# Refining a nanobody against a Clostridium LytTR protein

The target is a LytTR family DNA-binding domain-containing protein from Clostridium.

Target sequence: MEKIPAKLDERILLFDPIEIDYIESQQGVNNLNIRGDKFPCTISLTDLEERLKYFGFFRCHRSYLVNLQRVKEVITWTRNSYTLSLDDKVKSSIPLSKRRLEELKDILNL

Starting nanobody, numbered sequentially rather than by an antibody scheme: QVQLVESGGGLVQAGGSLRLSCAASGSISRYSLDGWYRQAPGKQRELVATIYNNGKAGYADSVKGRFTISRDNAKNTVYLQMNSLKPEDTAVYYCRHLQLVGDSLGGYWGQGTQVTVSS

In silico complex, binder last:
């Protein structure tokens, strides 16, 4: 299993997947979220999804890849509106669509 | 709810082998992701290996090639075969069971089992 590279100033840091709470894509920049800090990563979210799928990472939204080991609960706001509440340092809330919830059931039953 | 009981830990010489077991009881969902974690004194708990219900698995680089995670769904038990053990593998090993029941995602931890590898 390769470590995930991310930038810090002019350096490249290598992170173990377990250190990563979630990955957020904003305008073509993917940020690794690690204990409340953000580290830019140049690897696409689709490629990260493939690399990390056996380490409990899940594409819960087109712009988010979440570490399921950090998820505390699924919160239902309406019939079609969900969030994932994380048990990370900053207690992140990550969007989850109904379609992605059905995919989550499939992944856990692989 | 779900209860997890680890077993199989102990004292072993470097180069030796141990097999850990994690037996799950209670309301077990087939929508699950299981894993083994370990925590050495003064260090953070780290992921060792994960396994999905269908047997697909992932490993930390530090144990790849030496450890094998497996599962027996009929017994609701997850195993960690640890070969070629090193003193740096000394830690308390915890199993974790993550499952989805309806829209509820629940995570459960075992109590831990000590593995000590002497040089």
């Amino acid at each position: 299993m390769e470590k995930i590279p991310a930038k810090l100033d002019e350096r490249i840091l290598l992170f173990d997947p377990i250190e990563i709470d979630y990955i957020e894509s904003q305008q073509g920049v993917n940020n690794l979220n690690i204990r409340g800090d953000k580290f830019p990563c140049t690897i696409s979210l689709t490629d990260l999804e493939e690399r990390l799928k056996y380490f409990g990472f899940f594409r819960c939204h087109r712009s988010y890849l979440v570490n399921l080991q950090r998820v505390k609960e699924v919160i239902t706001w309406t019939r079609n509106s969900y969030t994932l509440s994380l048990d990370d340092k900053v207690k992140s809330s990550i969007p989850l669509s109904k379609r992605r919830l059905e995919e989550l059931k499939d992944i856990l039953n692989l | 709810q779900v209860q997890l009981v680890e077993s199989g830990g102990g004292l072993v010489q470097a180069g030796g082998s141990l097999r850990l077991s994690c037996a799950a009881s209670g309301s077990i969902s087939r929508y699950s992701l299981d894993g083994w974690y370990r925590q050495a004194p003064g260090k953070q708990r780290e992921l060792v290996a994960t396994i999905y219900n269908n047997g697909k698995a992932g490993y930390a680089d530090s144990v790849k090639g030496r450890f094998t995670i497996s599962r027996d769904n009929a017994k609701n038990t997850v195993y960690l075969q640890m070969n070629s053990l090193k003193p740096e593998d000394t830690a308390v090993y915890y199993c974790r069971h993550l499952q989805l029941v309806g829209d509820s995602l629940g995570g459960y931890w075992g109590q831990g089992t000590q593995v000590t590898v002497s040089s």

All structures and effects on binding described here are computed predictions, not measurements.

## The CDR1 and CDR2 surface

Round 1 makes L33I+S104D in the starting nanobody, the first incumbent. L33 in CDR1 grazes target G56, Q69 and L108, while S104 in CDR3 has no steady partner. When modeled, the pair appears to impair binding and is dropped. No reliable pose emerges to show which replacement is responsible.

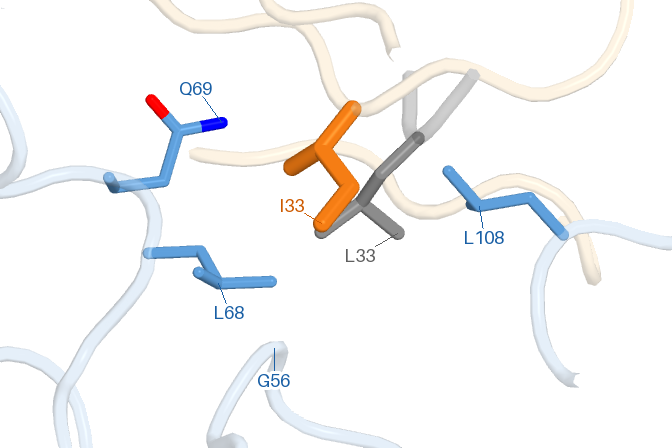
L33I near target G56, L68, Q69 and L108, with the old side chain gray, the new one orange and target residues blue. Each close-up shows one of several predicted models, with close polar atoms joined by dashes; some don't hold up in repeat predictions, and the text doesn't count them.

Round 2 changes the same lightly touching leucine alone, with L33Y. Predicted binding worsens, and the complex cannot be placed confidently. A tyrosine ring may be too bulky here, so L33 stays.

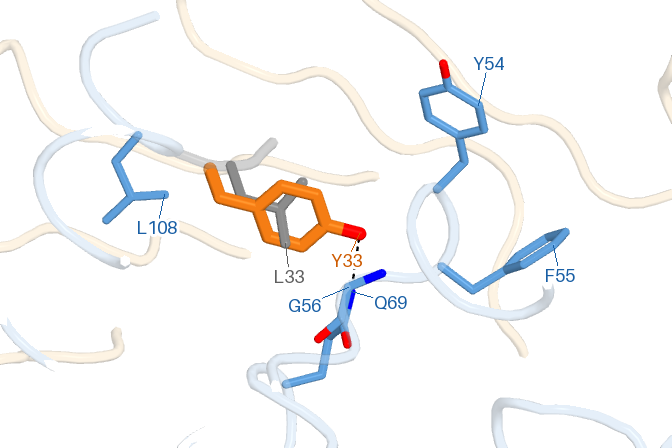
L33Y among target Y54, F55, G56, Q69 and L108.

Round 3 tries Y52W+S104D. Unlike the unpartnered S104, Y52 in CDR2 hydrogen-bonds to the target's K53 backbone and lies against its K53, Y54 and I107. Per the model, the pair probably lowers affinity, and it is discarded. The uncertain pose offers no explanation.

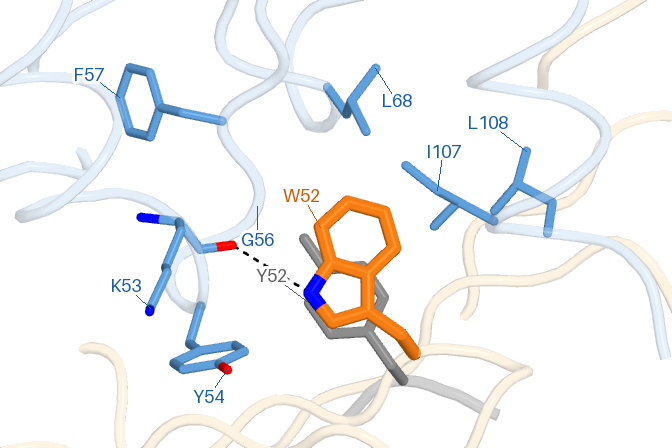
Y52W near target K53, Y54, I107 and L108.

Round 4 makes A57S in CDR2, where the alanine only brushes target Y54. The modeled replacement appears to leave binding unaffected, so the incumbent stands. Serine brushes the same residue, and its hydroxyl presumably finds little to do at this edge.

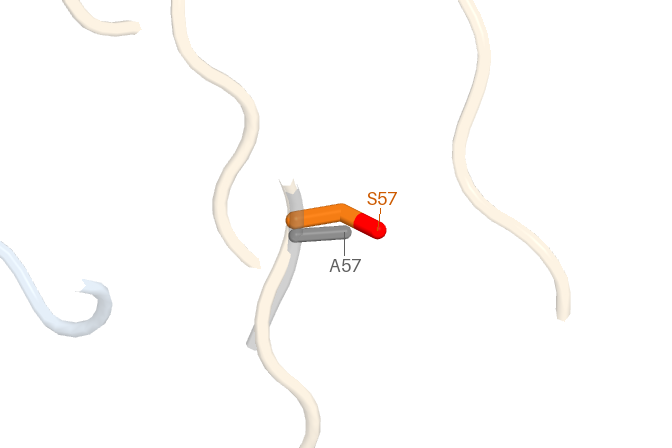
A57S, with no target residue close enough to draw.

## Around the target's C-terminus

Round 5 combines N54L+L100Y. N54 in CDR2 touches target L110 and hydrogen-bonds to its backbone, while L100 in CDR3 rests on target L104, K105 and L108. Predicted binding with the pair worsens, and neither is kept. No dependable pose results, leaving a lost polar contact and crowding by tyrosine as untested explanations.

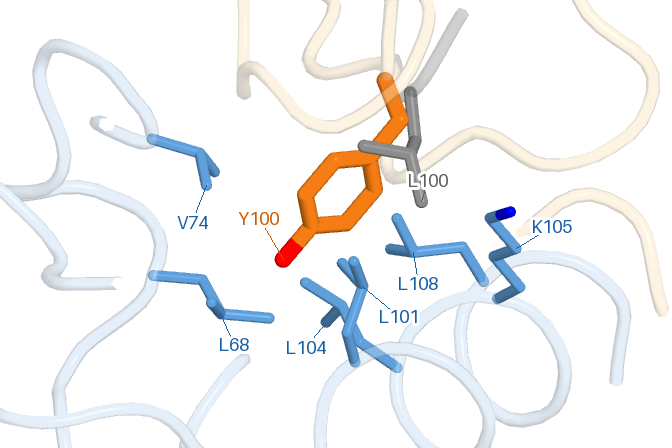
L100Y laid onto the earlier design's pose, near target L101, L104, K105 and L108.

Round 6 introduces N53R+G107A. N53 in CDR2 skims target L108 and N109, and G107 in CDR3 has no consistent contact. Per the model, the pair probably boosts affinity, and it becomes the incumbent. R53 lightly touches target L108 and L110, and A107 reaches target V71 and K72. Binder T50 also exchanges its bond to target Y54 for contacts with target F55 and Q69. The new side chains touch so little that the gain may come from a shift in how the nanobody sits.

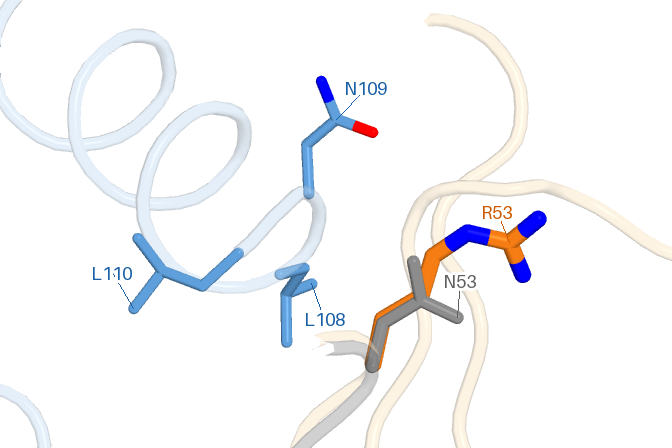
N53R beside target L108, N109 and L110.

Round 7 tests S32G+G58R. S32 in CDR1 shares a backbone hydrogen bond with target L108, and G58 in CDR2 grazes target Y54. The modeled pair appears to impair binding severely and is rejected. There is no trustworthy pose, but glycine could loosen CDR1, or arginine could lack room where there was no side chain.

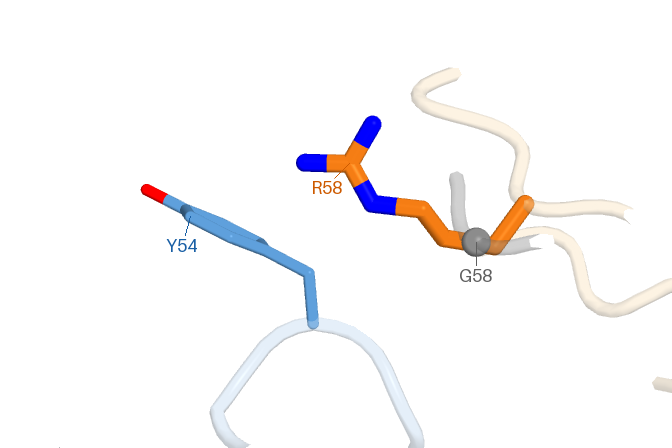
G58R next to target Y54.

## CDR3 and the target's L68–V74 stretch

Round 8 makes S104D+G106R in CDR3, where S104 now brushes target V74 and G106 brushes target K72. Predicted binding improves, and both replacements join the incumbent. R106 forms a salt bridge with target E73, while D104 keeps only the light contact. The charge pair is the likelier cause, though no variant isolates it.

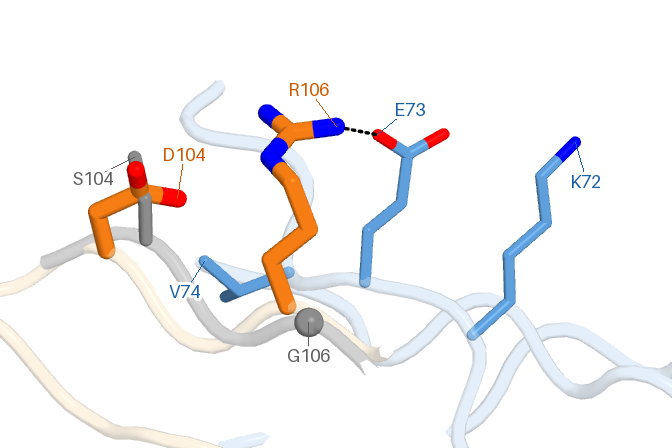
S104D+G106R alongside target K72, E73 and V74.

Round 9 tries R96M at the base of CDR3. The arginine hydrogen-bonds to the backbone of target L68 and V71 and leans on target Q69. Per the model, the replacement probably lowers affinity sharply, so R96 stays. Methionine keeps the packing but cannot donate those hydrogen bonds, which likely explains the loss. Binder R106 also loses its salt bridge, and binder N54 its bonds to target L110.

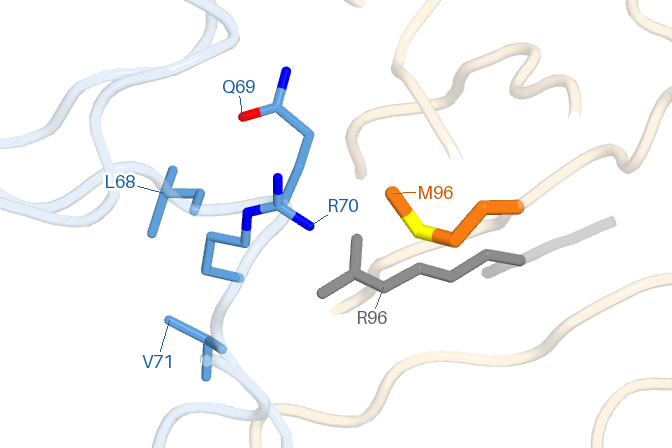
R96M against target L68, Q69, R70 and V71.

## Packing across the three loops

Round 10 pairs Y31S+T50G. Y31 in CDR1 covers target K105, L108 and N109, whereas T50 in CDR2 now just reaches target Q69. As modeled, the pair appears to impair binding and is dropped. S31 touches target L108 and hydrogen-bonds to target N109 but no longer covers target K105, and G50 remains marginal. Lost packing surface is a plausible cause, although glycine may also weaken its strand.

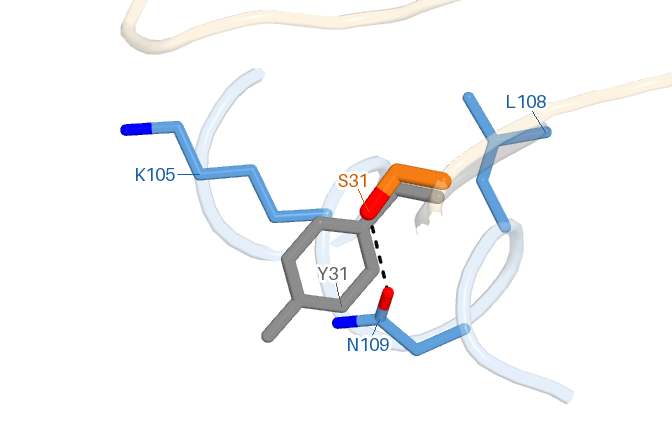
Y31S near target K105, L108 and N109.

Round 11 makes R53N+L98V. R53 grazes target L108 and L110, and L98 in CDR3 sits against target L68 and V71. Predicted binding worsens greatly, and the incumbent stands. Without a credible pose, this round alone cannot separate the two replacements.

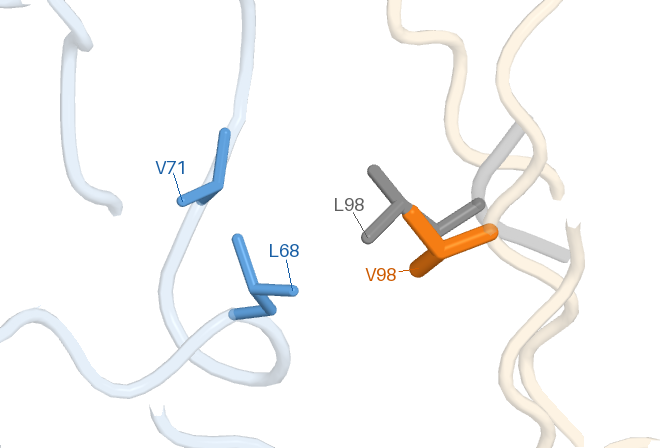
L98V beside target L68 and V71.

Round 12 puts D103P+L105F into CDR3. D103 hydrogen-bonds to target Y82, forms a salt bridge with target K98 and touches target L101. L105 nestles against target V71, V74 and L104, sharing a backbone hydrogen bond with that V74. Per the model, the pair probably lowers affinity steeply, and it is discarded. P103 merely rests on target Y82, while F105 reaches more hydrophobic residues but loses the backbone bond. The extra packing apparently cannot repay the lost polar contacts.

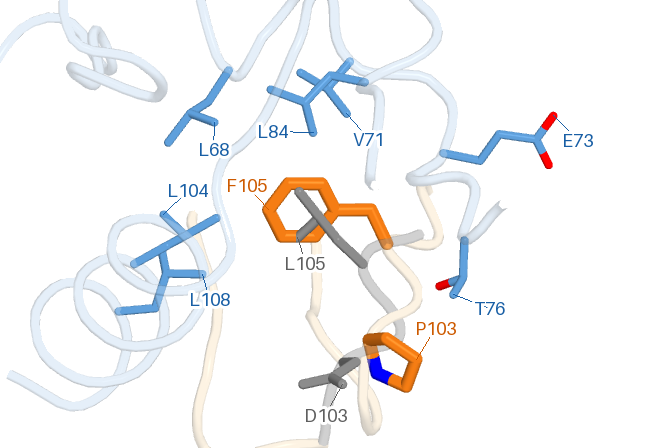
D103P+L105F, with target L68, V71, L84, L104 and L108.

Round 13 applies L98V alone, shortening the side chain that meets target L68 and V71. The modeled replacement appears to enhance binding and enters the incumbent. V98 only skims target L68 and Q69, but binder D34, T50 and Y52 gain contacts with target Q69, F55 and Y54, respectively. A smaller residue may let its neighbors settle closer. Round 11 differs only by R53N, so R53 evidently matters in this background, though its light contacts do not explain why.

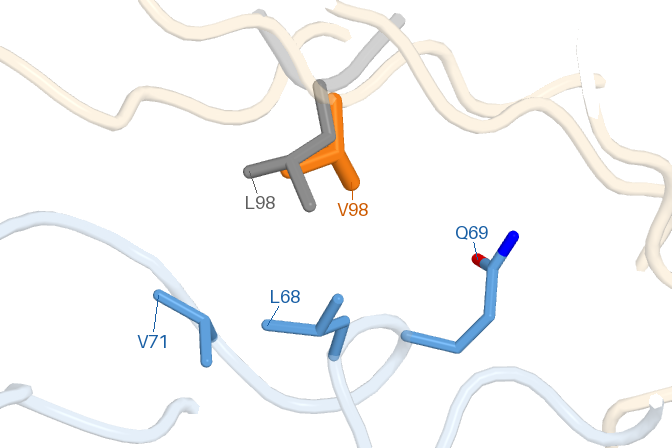
L98V near target L68, Q69 and V71.

## CDR1 and CDR2 over the target's helices

Round 14 tests L33I+D34M in CDR1. L33 now rests on target L68 and Q69, and the backbone of D34 hydrogen-bonds to that Q69. Predicted binding worsens markedly, and neither is kept. The pose is unresolved, but isoleucine's branching next to the backbone or the loss of aspartate's charge could disturb this segment.

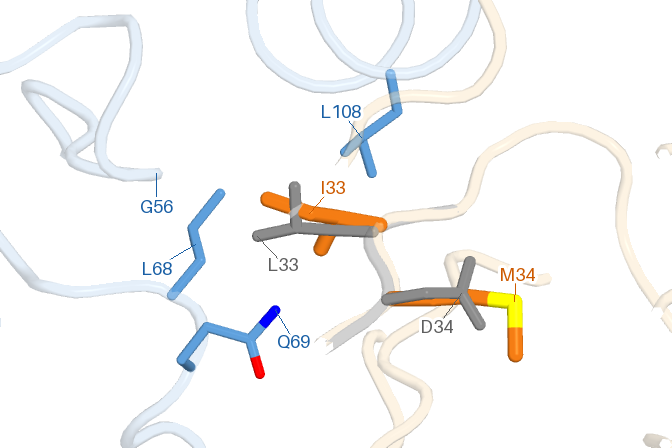
L33I+D34M near target G56, L68, Q69 and L108.

Round 15 tries Y31H+D34M, changing the ring over target K105, L108 and N109 along with the residue bonded to target Q69. Per the model, the pair probably lowers affinity substantially, and it is rejected. H31 keeps its neighbors and adds a hydrogen bond to the target's K105 backbone, while M34 loses its bond. This points toward D34M without proving it responsible.

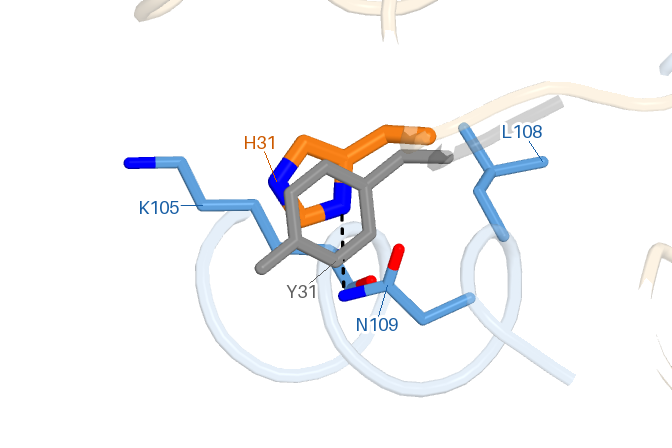
Y31H against target K105, L108 and N109.

Round 16 combines Y31H+L33I, altering both that ring and the leucine on target L68 and Q69. The modeled pair appears to impair binding severely and is dropped. No reliable pose is available to explain it. Every variant at position 33 loses ground, which suggests that leucine's shape suits the site.

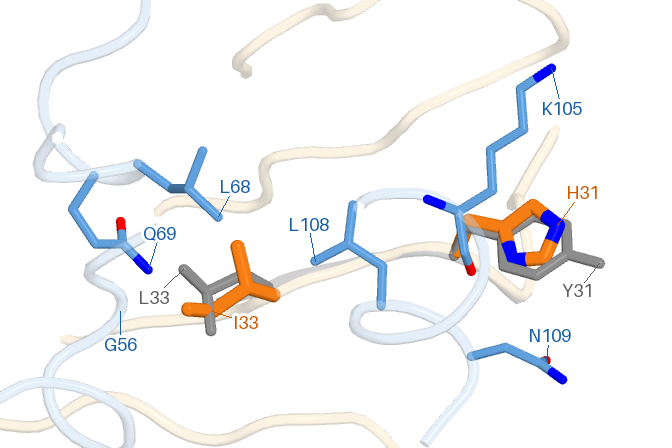
Y31H+L33I with target L68, Q69, K105, L108 and N109.

Round 17 makes Y52W alone. Y52 hydrogen-bonds to the target's K53 backbone and now lies against its Y54, G56 and L110. Predicted binding worsens greatly, so tyrosine stays. W52 keeps the bond but trades target Y54 and L110 for target L68, I107 and L108. The larger ring probably fits less well despite finding new hydrophobic partners.

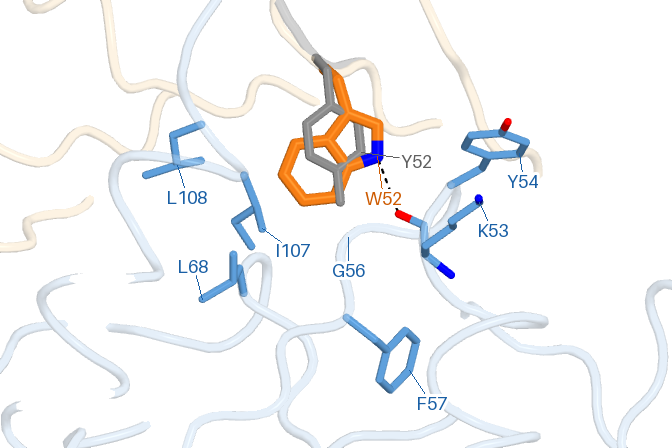
Y52W among target K53, Y54, G56, L68, I107 and L108.

## The whole interface

The best design is the incumbent from round 13, carrying N53R+L98V+S104D+G106R+G107A. Its predicted binding is far better than the starting nanobody's, and its interface is modeled with moderate confidence.

Final sequence: QVQLVESGGGLVQAGGSLRLSCAASGSISRYSLDGWYRQAPGKQRELVATIYRNGKAGYADSVKGRFTISRDNAKNTVYLQMNSLKPEDTAVYYCRHVQLVGDDLRAYWGQGTQVTVSS

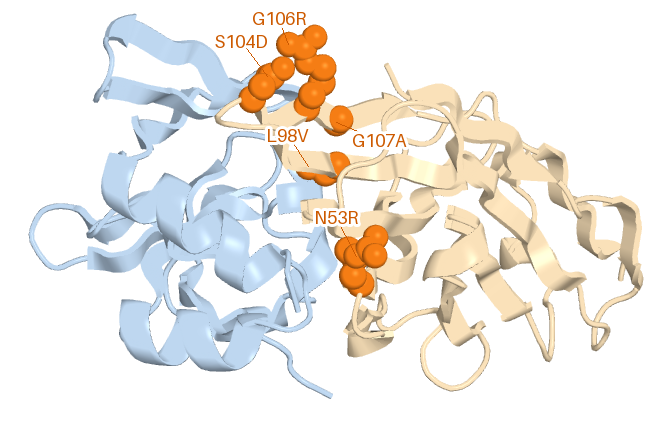
The final complex, with the target pale blue, the binder pale orange and side chains that differ from the start as orange spheres.

The predictions favor a binder that covers the target's C-terminal helix and tail while hydrogen-bonding along its Q69–V74 stretch. On the binder, Y31, L33, L100 and L105 supply aromatic and aliphatic packing, and position 52 prefers tyrosine to tryptophan. R96 donates hydrogen bonds to the target's backbone and pairs with target D87. The backbones of binder D34, L105 and A107 bond to target Q69, V74 and K72, respectively.

The predictions also favor arginine at binder position 53 and the smaller valine at 98. D104 and R106 are supported only as a pair, and the salt bridge to target E73 is not among the final model's main contacts.

Designs are predicted to suffer from methionine at 96 or bulkier rings at 33 and 52. Replacements at 31, 32, 34, 50, 54, 58, 100, 103 and 105 also deserve caution, though they lose only in pairs. Above all, avoid adding hydrophobic contact at the cost of hydrogen bonds to the target's backbone.